Interviewer: The target is a bacterial serine/threonine-protein phosphatase, with this sequence: MTPFTFQTATLSRPGTRADNEDACDWRDGLWIVADGLGGHGGGEVASRLAVDALLTALPPDTPLTPEPLEHAVTAAAESLRARQSKDPSLSGMRTTLVALMSDGEHALWLHLGDSRLYAFRDGRLLIQTADHSVPQALVRAGELTPEAIRFHEDRNRLLRTLGEEKPPRPTLADAPLTLQSGDAFLLCTDGFWESVTESEMEIALAKSPDPTQWLARLELNLVRQVRPDQDNYTAIAVFIDTENAPA

The starting minibinder is: MYIEDLTPAEREEMLRVVGEMHPEMAQAAERKLLQWEATGDPELERKYYDALEAVLARYEDAMGL

In silico complex, binder last:
Amino acid sequence: MTPFTFQTATLSRPGTRADNEDACDWRDGLWIVADGLGGHGGGEVASRLAVDALLTALPPDTPLTPEPLEHAVTAAAESLRARQSKDPSLSGMRTTLVALMSDGEHALWLHLGDSRLYAFRDGRLLIQTADHSVPQALVRAGELTPEAIRFHEDRNRLLRTLGEEKPPRPTLADAPLTLQSGDAFLLCTDGFWESVTESEMEIALAKSPDPTQWLARLELNLVRQVRPDQDNYTAIAVFIDTENAPA
Amino acid sequence: MYIEDLTPAEREEMLRVVGEMHPEMAQAAERKLLQWEATGDPELERKYYDALEAVLARYEDAMGL
Repeated sequence: MTPFTFQTATLSRPGTRADNEDACDWRDGLWIVADGLGGHGGGEVASRLAVDALLTALPPDTPLTPEPLEHAVTAAAESLRARQSKDPSLSGMRTTLVALMSDGEHALWLHLGDSRLYAFRDGRLLIQTADHSVPQALVRAGELTPEAIRFHEDRNRLLRTLGEEKPPRPTLADAPLTLQSGDAFLLCTDGFWESVTESEMEIALAKSPDPTQWLARLELNLVRQVRPDQDNYTAIAVFIDTENAPA
Repeated sequence: MYIEDLTPAEREEMLRVVGEMHPEMAQAAERKLLQWEATGDPELERKYYDALEAVLARYEDAMGL
């Protein structure tokens, strides 16, 4: 059985902010997005440390099972805590995390916070991670609609982040997803998904032959709204493909 | 802190403290508890604990934790 290949594109912008505290990076088979939280400094340090720690902990020959992902998050947490120890000005630094790992036949993912993974199949949303946030907890409780999350007064109140003293509690995929040709993934920070709806993601996907064009169309939708206070926005787009001869 | 680490008395105090500032959030959790007690439905139990997670976040804010 021949594993699928990947096409990847990334996008990261400060928006209207002076600094970009998001981080992202990838290698073939591993994609990572982190949203640094720096109300009192250091968000850019936290997000970069988390991304780099995962890349180090998850080399290309890593088995596609939950345990390496769990260990990588622990290593990232230890890296943040070590830096917080050495520099009290960073004691409040936190970050979200969302990561996708694949061997070309299956995919696994994890998240911590309100950065999201979306998976699409046949042009339709298949999977969306559930935020570790106050409004998402209210949605699960039946007290808020999912559509209201973007407008909730507590939309920025996270329940879990990396960099807290307590051990991290990431959510992992329930089971590996068996990949199919034409599958697509989007990993993004809240500045991206707050500004682009899931329907817009599907519509733009249907019009895009590659992930670079998909992200370009979505960014046009985002900037067209002309927001005077646009947060940092970051996304990684991944297409799952077999190299097929044209018909 | 985690919901599972709270005694029933600690949970009740948490709901009382948060209910003074965010009554809708505390009331939502209490409604889920009553519905679960009336039915035994495990989905309502899960929804109760989901609502409590939101309450705990606000309690931690109020207590400076």

Designer: Every structure and every change in binding here comes from computation, not measurement.

Interviewer: What happens to binding if we go with D50->I and E60->Q?

Designer: It is predicted to weaken. On the binder's third helix, D50 forms a salt bridge with target R140 and rests against A141, while E60 only grazes target R157. Both charges go, and the mutant cannot be placed reliably, so neither mutation can be singled out.

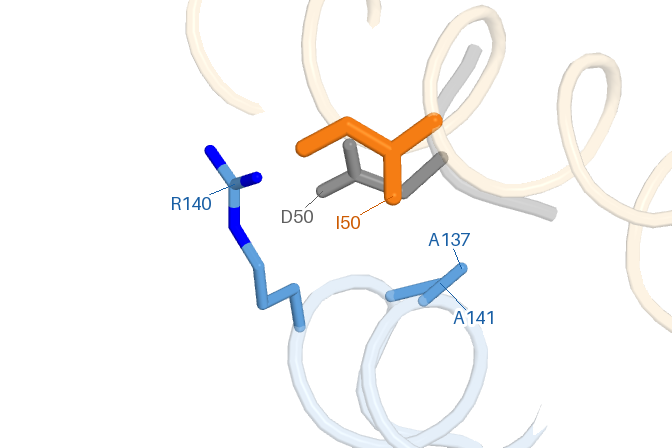
D50->I beside target A137, R140 and A141, with the old side chain gray, the new one orange and the target's residues blue. These views use one predicted model apiece and draw its polar contacts as dashes; the text follows the consensus of the predictions, so the two can differ.

Interviewer: Can I order R46->E without worrying about losing binding?

Designer: No, predicted binding drops. Binder R46, also on helix 3, only brushes target R140. An acid might seem a better neighbour for arginine, yet the modelled complex becomes uncertain. The contacts don't explain why.

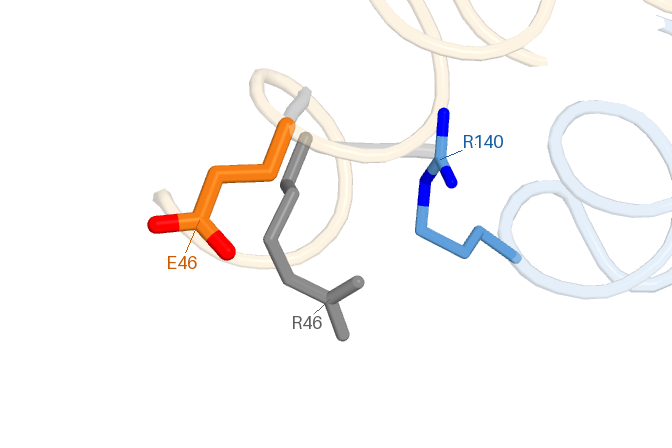
R46->E near target R140.

Interviewer: Is the R58->F mutant better, worse or the same?

Designer: Better, by prediction, and it becomes the working design. This helix 3 position trades salt bridges with target E153 and D154 for packing against R157, whose long side chain can suit an aromatic ring. Binder H22 now hydrogen-bonds to both acids, perhaps compensating, and binder K32 gains packing against target E143.

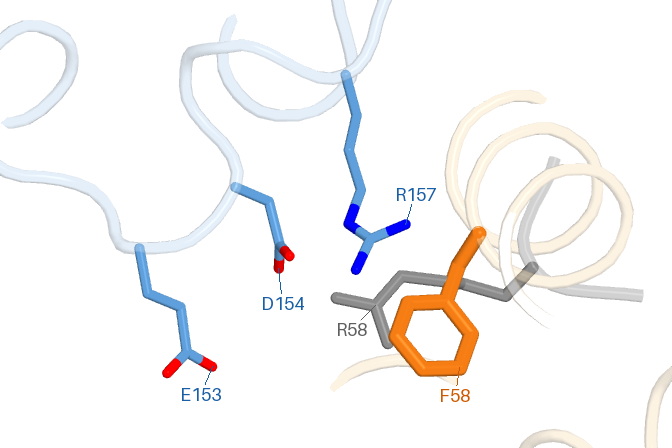
R58->F with target E153, D154 and R157.

Interviewer: Would E4->V strengthen the binder's grip?

Designer: No, the computed grip weakens. E4, in the binder's opening loop, forms a salt bridge with target R169. Valine cannot, which may be why the mutant has no dependable placement.

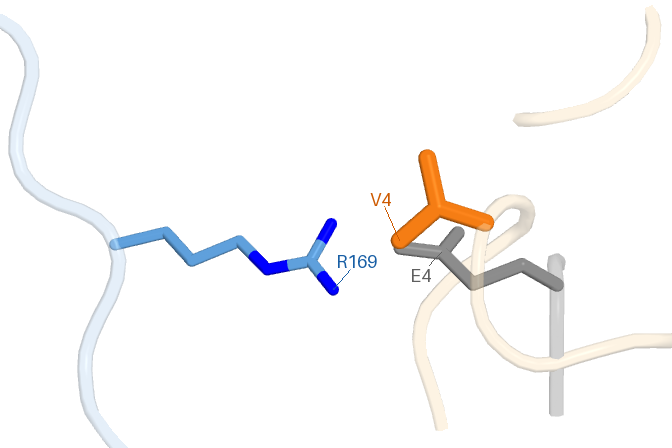
E4->V near target R169.

Interviewer: Choose one label for D50->E with E53->D: beneficial, detrimental or neutral.

Designer: Strongly detrimental in the prediction. Both binder acids pair with target R140, and E53 also lies against L159. The charges stay, but one side chain lengthens and the other shortens, and the binding mode becomes unclear. Reach may matter as well as charge.

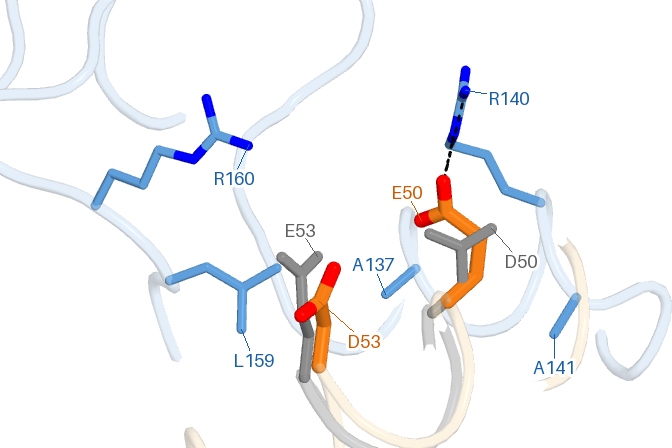
D50->E and E53->D around target R140, A141 and L159.

Interviewer: Say what A54->E does to the interaction.

Designer: It is predicted to loosen it greatly. Binder A54, on helix 3, nestles against target V134 and L138. Glutamate probably forces bulk and charge into a snug, greasy spot, and no trustworthy complex emerges.

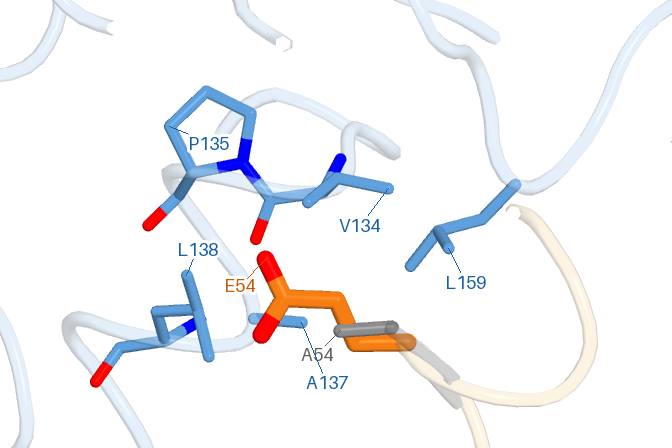
A54->E laid onto the earlier design's pose, near target V134, L138 and L159.

Interviewer: What happens with Y2->W and A57->N?

Designer: Predicted binding improves, and both join the working design. In the opening loop, tryptophan keeps tyrosine's packing against target K166 and R169 but loses its hydrogen bond to P167's backbone. On helix 3, alanine hardly reaches the target, whereas asparagine meets V134 and L159 and hydrogen-bonds to R157 and L158's backbone.

Binder M25 and F58 also gain contact with target V134, and M25 with L138, while binder M1 and H22 lose their hydrogen bonds. Fuller packing may explain the gain, but neither mutation is tested alone.

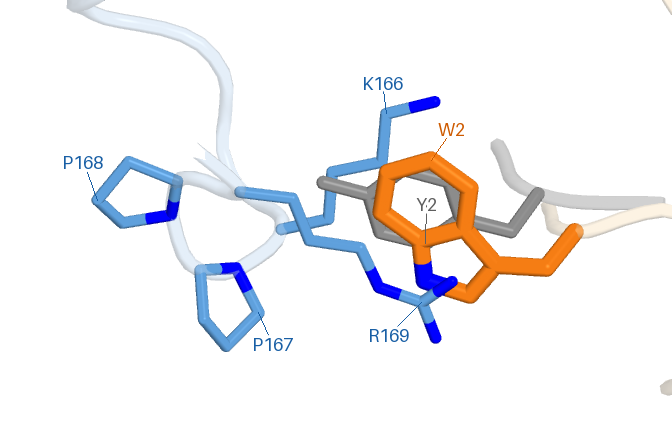
Y2->W with target K166, P167 and R169.

Interviewer: Can I order A28->I, D50->E and A51->R together without losing binding?

Designer: No, expect a large drop. Binder A28, on helix 2, sits against target E143, D50 pairs with R140, and A51 skims A141. All three grow, so crowding is plausible, but the predicted arrangement is too uncertain to show where.

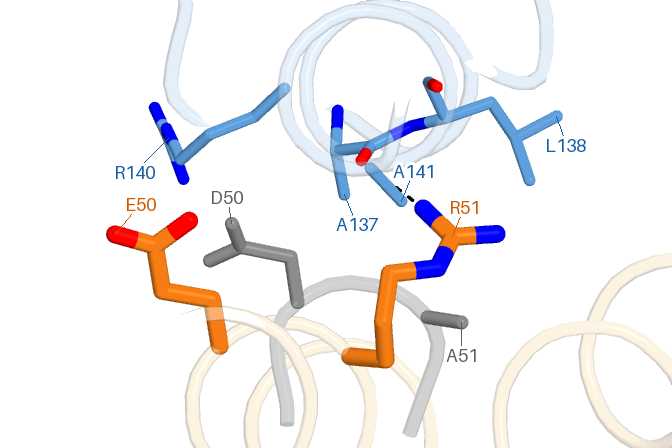
D50->E and A51->R near target L138, R140 and A141.

Interviewer: Is E53->W better, worse or the same?

Designer: Much worse, as modelled. In the working design, binder E53 has only slight contact with target L159 and R160. A large ring may not fit there, or the acid may help beside the target's arginines. With no reliable structure, both remain guesses.

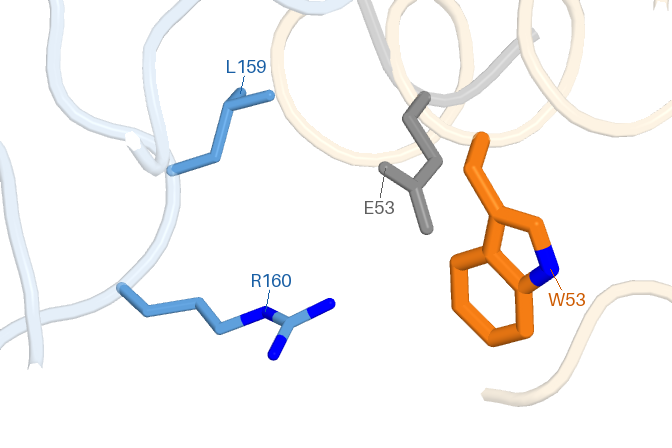
E53->W near target L159 and R160.

Interviewer: Would E4->W, R46->I and E53->A strengthen the grip?

Designer: No, the predicted grip is far weaker and the placement doubtful. Replacing binder R46 removes a like charge near target R140, but E4's salt bridge to R169 goes too, as does the acid near R160. Each position has already been changed alone and fared worse, so any could contribute.

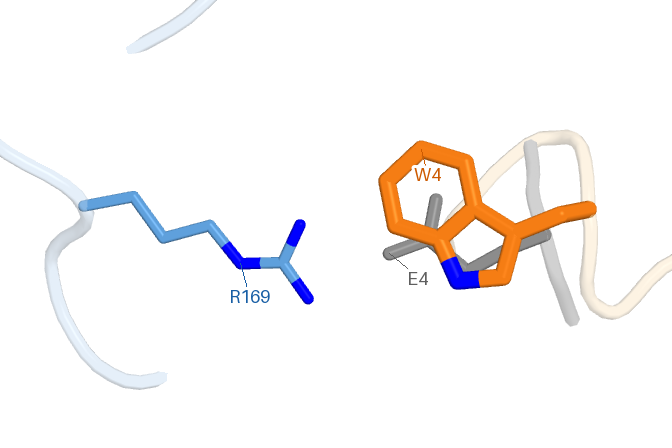
E4->W laid onto the earlier design's pose, near target R169.

Interviewer: Which label fits K47->S with N57->D?

Designer: Highly detrimental, computationally, with no clear binding mode. Serine shortens the helix 3 side chain resting on target A141. Aspartate puts a charge beside target V134 and L159 and cannot donate hydrogen bonds as asparagine does. Either could be costly.

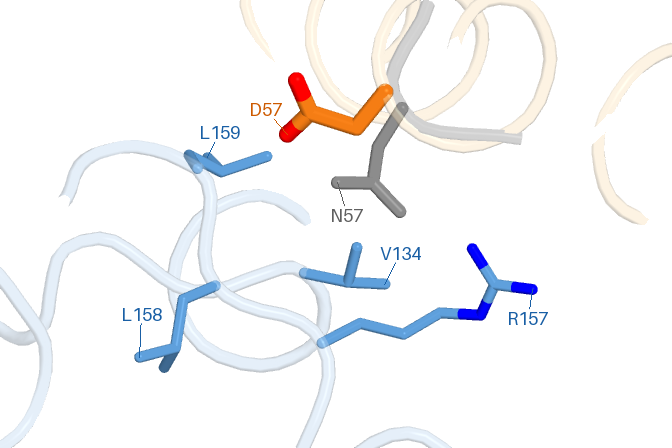
N57->D laid onto the earlier design's pose, among target V134, R157, L158 and L159.

Interviewer: Say what M25->L and D61->E do to the interaction.

Designer: Nothing notable is predicted, so the working design stands. On helix 2, leucine keeps methionine's contact with target L138 but misses V134. On helix 3, glutamate preserves the salt bridge to target R157. Binder F58 loses contact with target V134 and D154, while H22 regains its hydrogen bonds, perhaps evening things out.

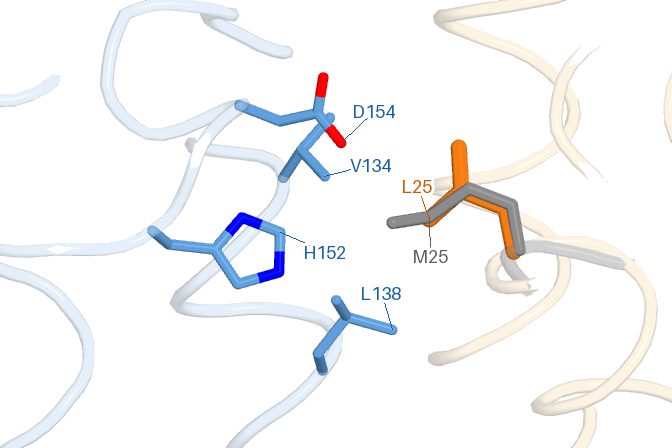
M25->L near target V134 and L138.

Interviewer: What happens if we go with N57->V?

Designer: Computed binding improves, and valine is carried forward. Asparagine's hydrogen bonds disappear, but valine fits against target V134, R157 and L159. This largely nonpolar spot seems to reward hydrophobic packing more than polar bonds.

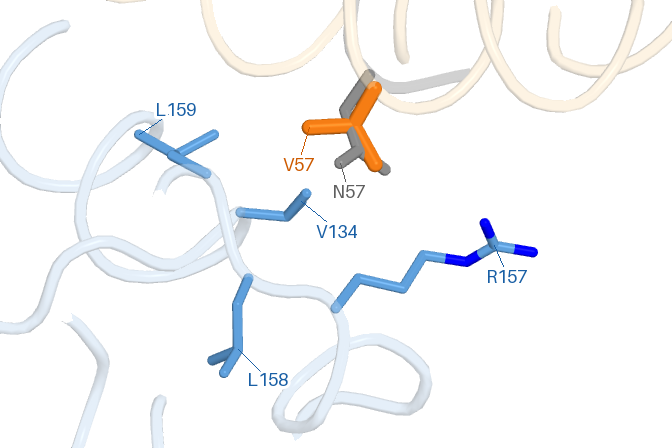
N57->V among target V134, R157, L158 and L159.

Interviewer: Can I safely order W2->D, K47->F and D50->H together?

Designer: No, binding is expected to fall. Binder position 2 swaps packing against target K166 and R169 for a salt bridge to R169, and binder E4 loses its own bridge to that arginine. F47 still touches target A141. H50 stays against R140 and A141, without the salt bridge. The cost can't be assigned to one mutation.

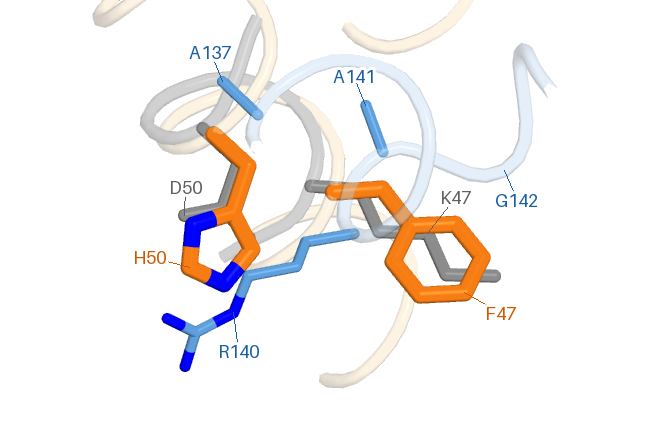
D50->H and K47->F near target R140 and A141.

Interviewer: Is D50->T better, worse or the same?

Designer: Worse, in the prediction. Threonine lies against target A137 and R140, giving up the salt bridge and the A141 contact, and binder R46 now sits near the like-charged R140. Threonine's branched shape may also suit this helical site poorly.

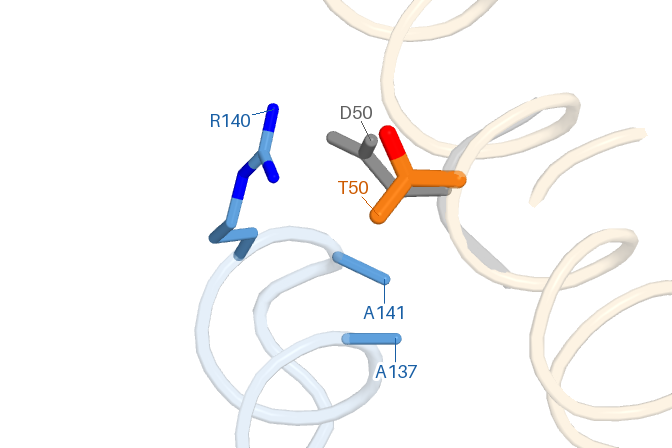
D50->T with target A137, R140 and A141.

Interviewer: Would K32->R, L44->D and D50->A strengthen the grip?

Designer: Yes, the modelled grip strengthens, and all three enter the working design. On helix 2, arginine keeps lysine's salt bridge to target E143 and also reaches A141. Position 44 has no steady target contact either way. A50 stays against target R140 and A141 without a salt bridge, so that bridge is dispensable in this combination. Alanine's small size may help, but the credit belongs to the set.

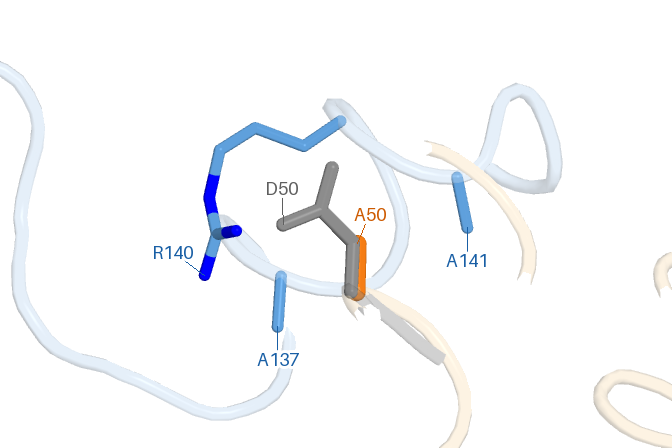
D50->A with target A137, R140 and A141.

Interviewer: Choose a label for I3->V with D61->E.

Designer: Neutral, as predicted, so neither is kept. Binder position 3, in the opening loop, makes no lasting target contact before or after, and either acid at 61 pairs with target R157.

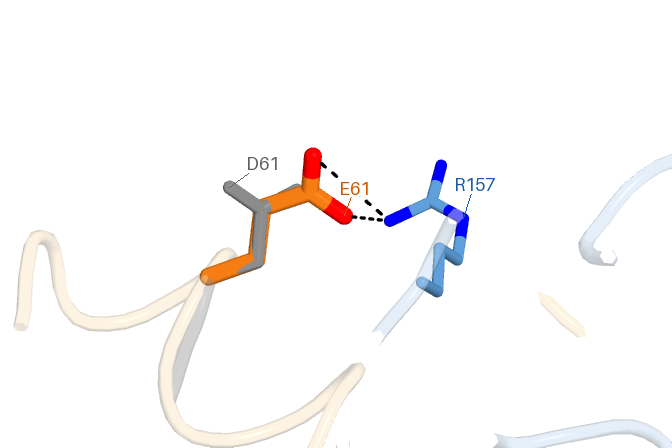
D61->E with target R157.

Interviewer: Which design is best overall?

Designer: The one carrying Y2->W, K32->R, L44->D, D50->A, A57->V and R58->F. It is predicted to bind far better than the start, with a confidently modelled interface: MWIEDLTPAEREEMLRVVGEMHPEMAQAAERRLLQWEATGDPEDERKYYAALEAVLVFYEDAMGL

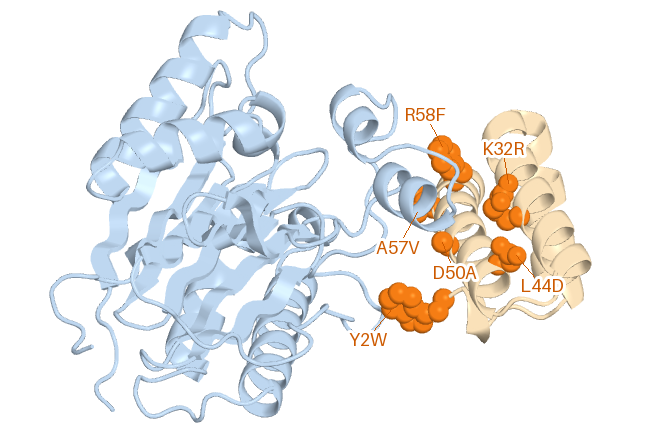
The whole final complex, with the target pale blue, the binder pale orange and side chains that differ from the start as orange spheres.

Interviewer: What does this target want from a binder?

Designer: The predictions favor nonpolar packing over target V134, L138, L159 and the side chain of R157, supplied by binder M25, a small A54, a compact V57 and an aromatic F58. Around that, they favor matched charges: binder E4 for target R169, E53 for R140, either acid at 61 for R157, and R31 and R32 for E143. An aromatic at binder position 2 lies along target K166 and R169, while A50 and K47 cover A141.

They argue against charge at binder position 54, valine at 4, an acid at 46, threonine at 50 and tryptophan at 53. Larger residues at 50 and an acid at 57 also look risky, though that evidence comes only from combined mutations.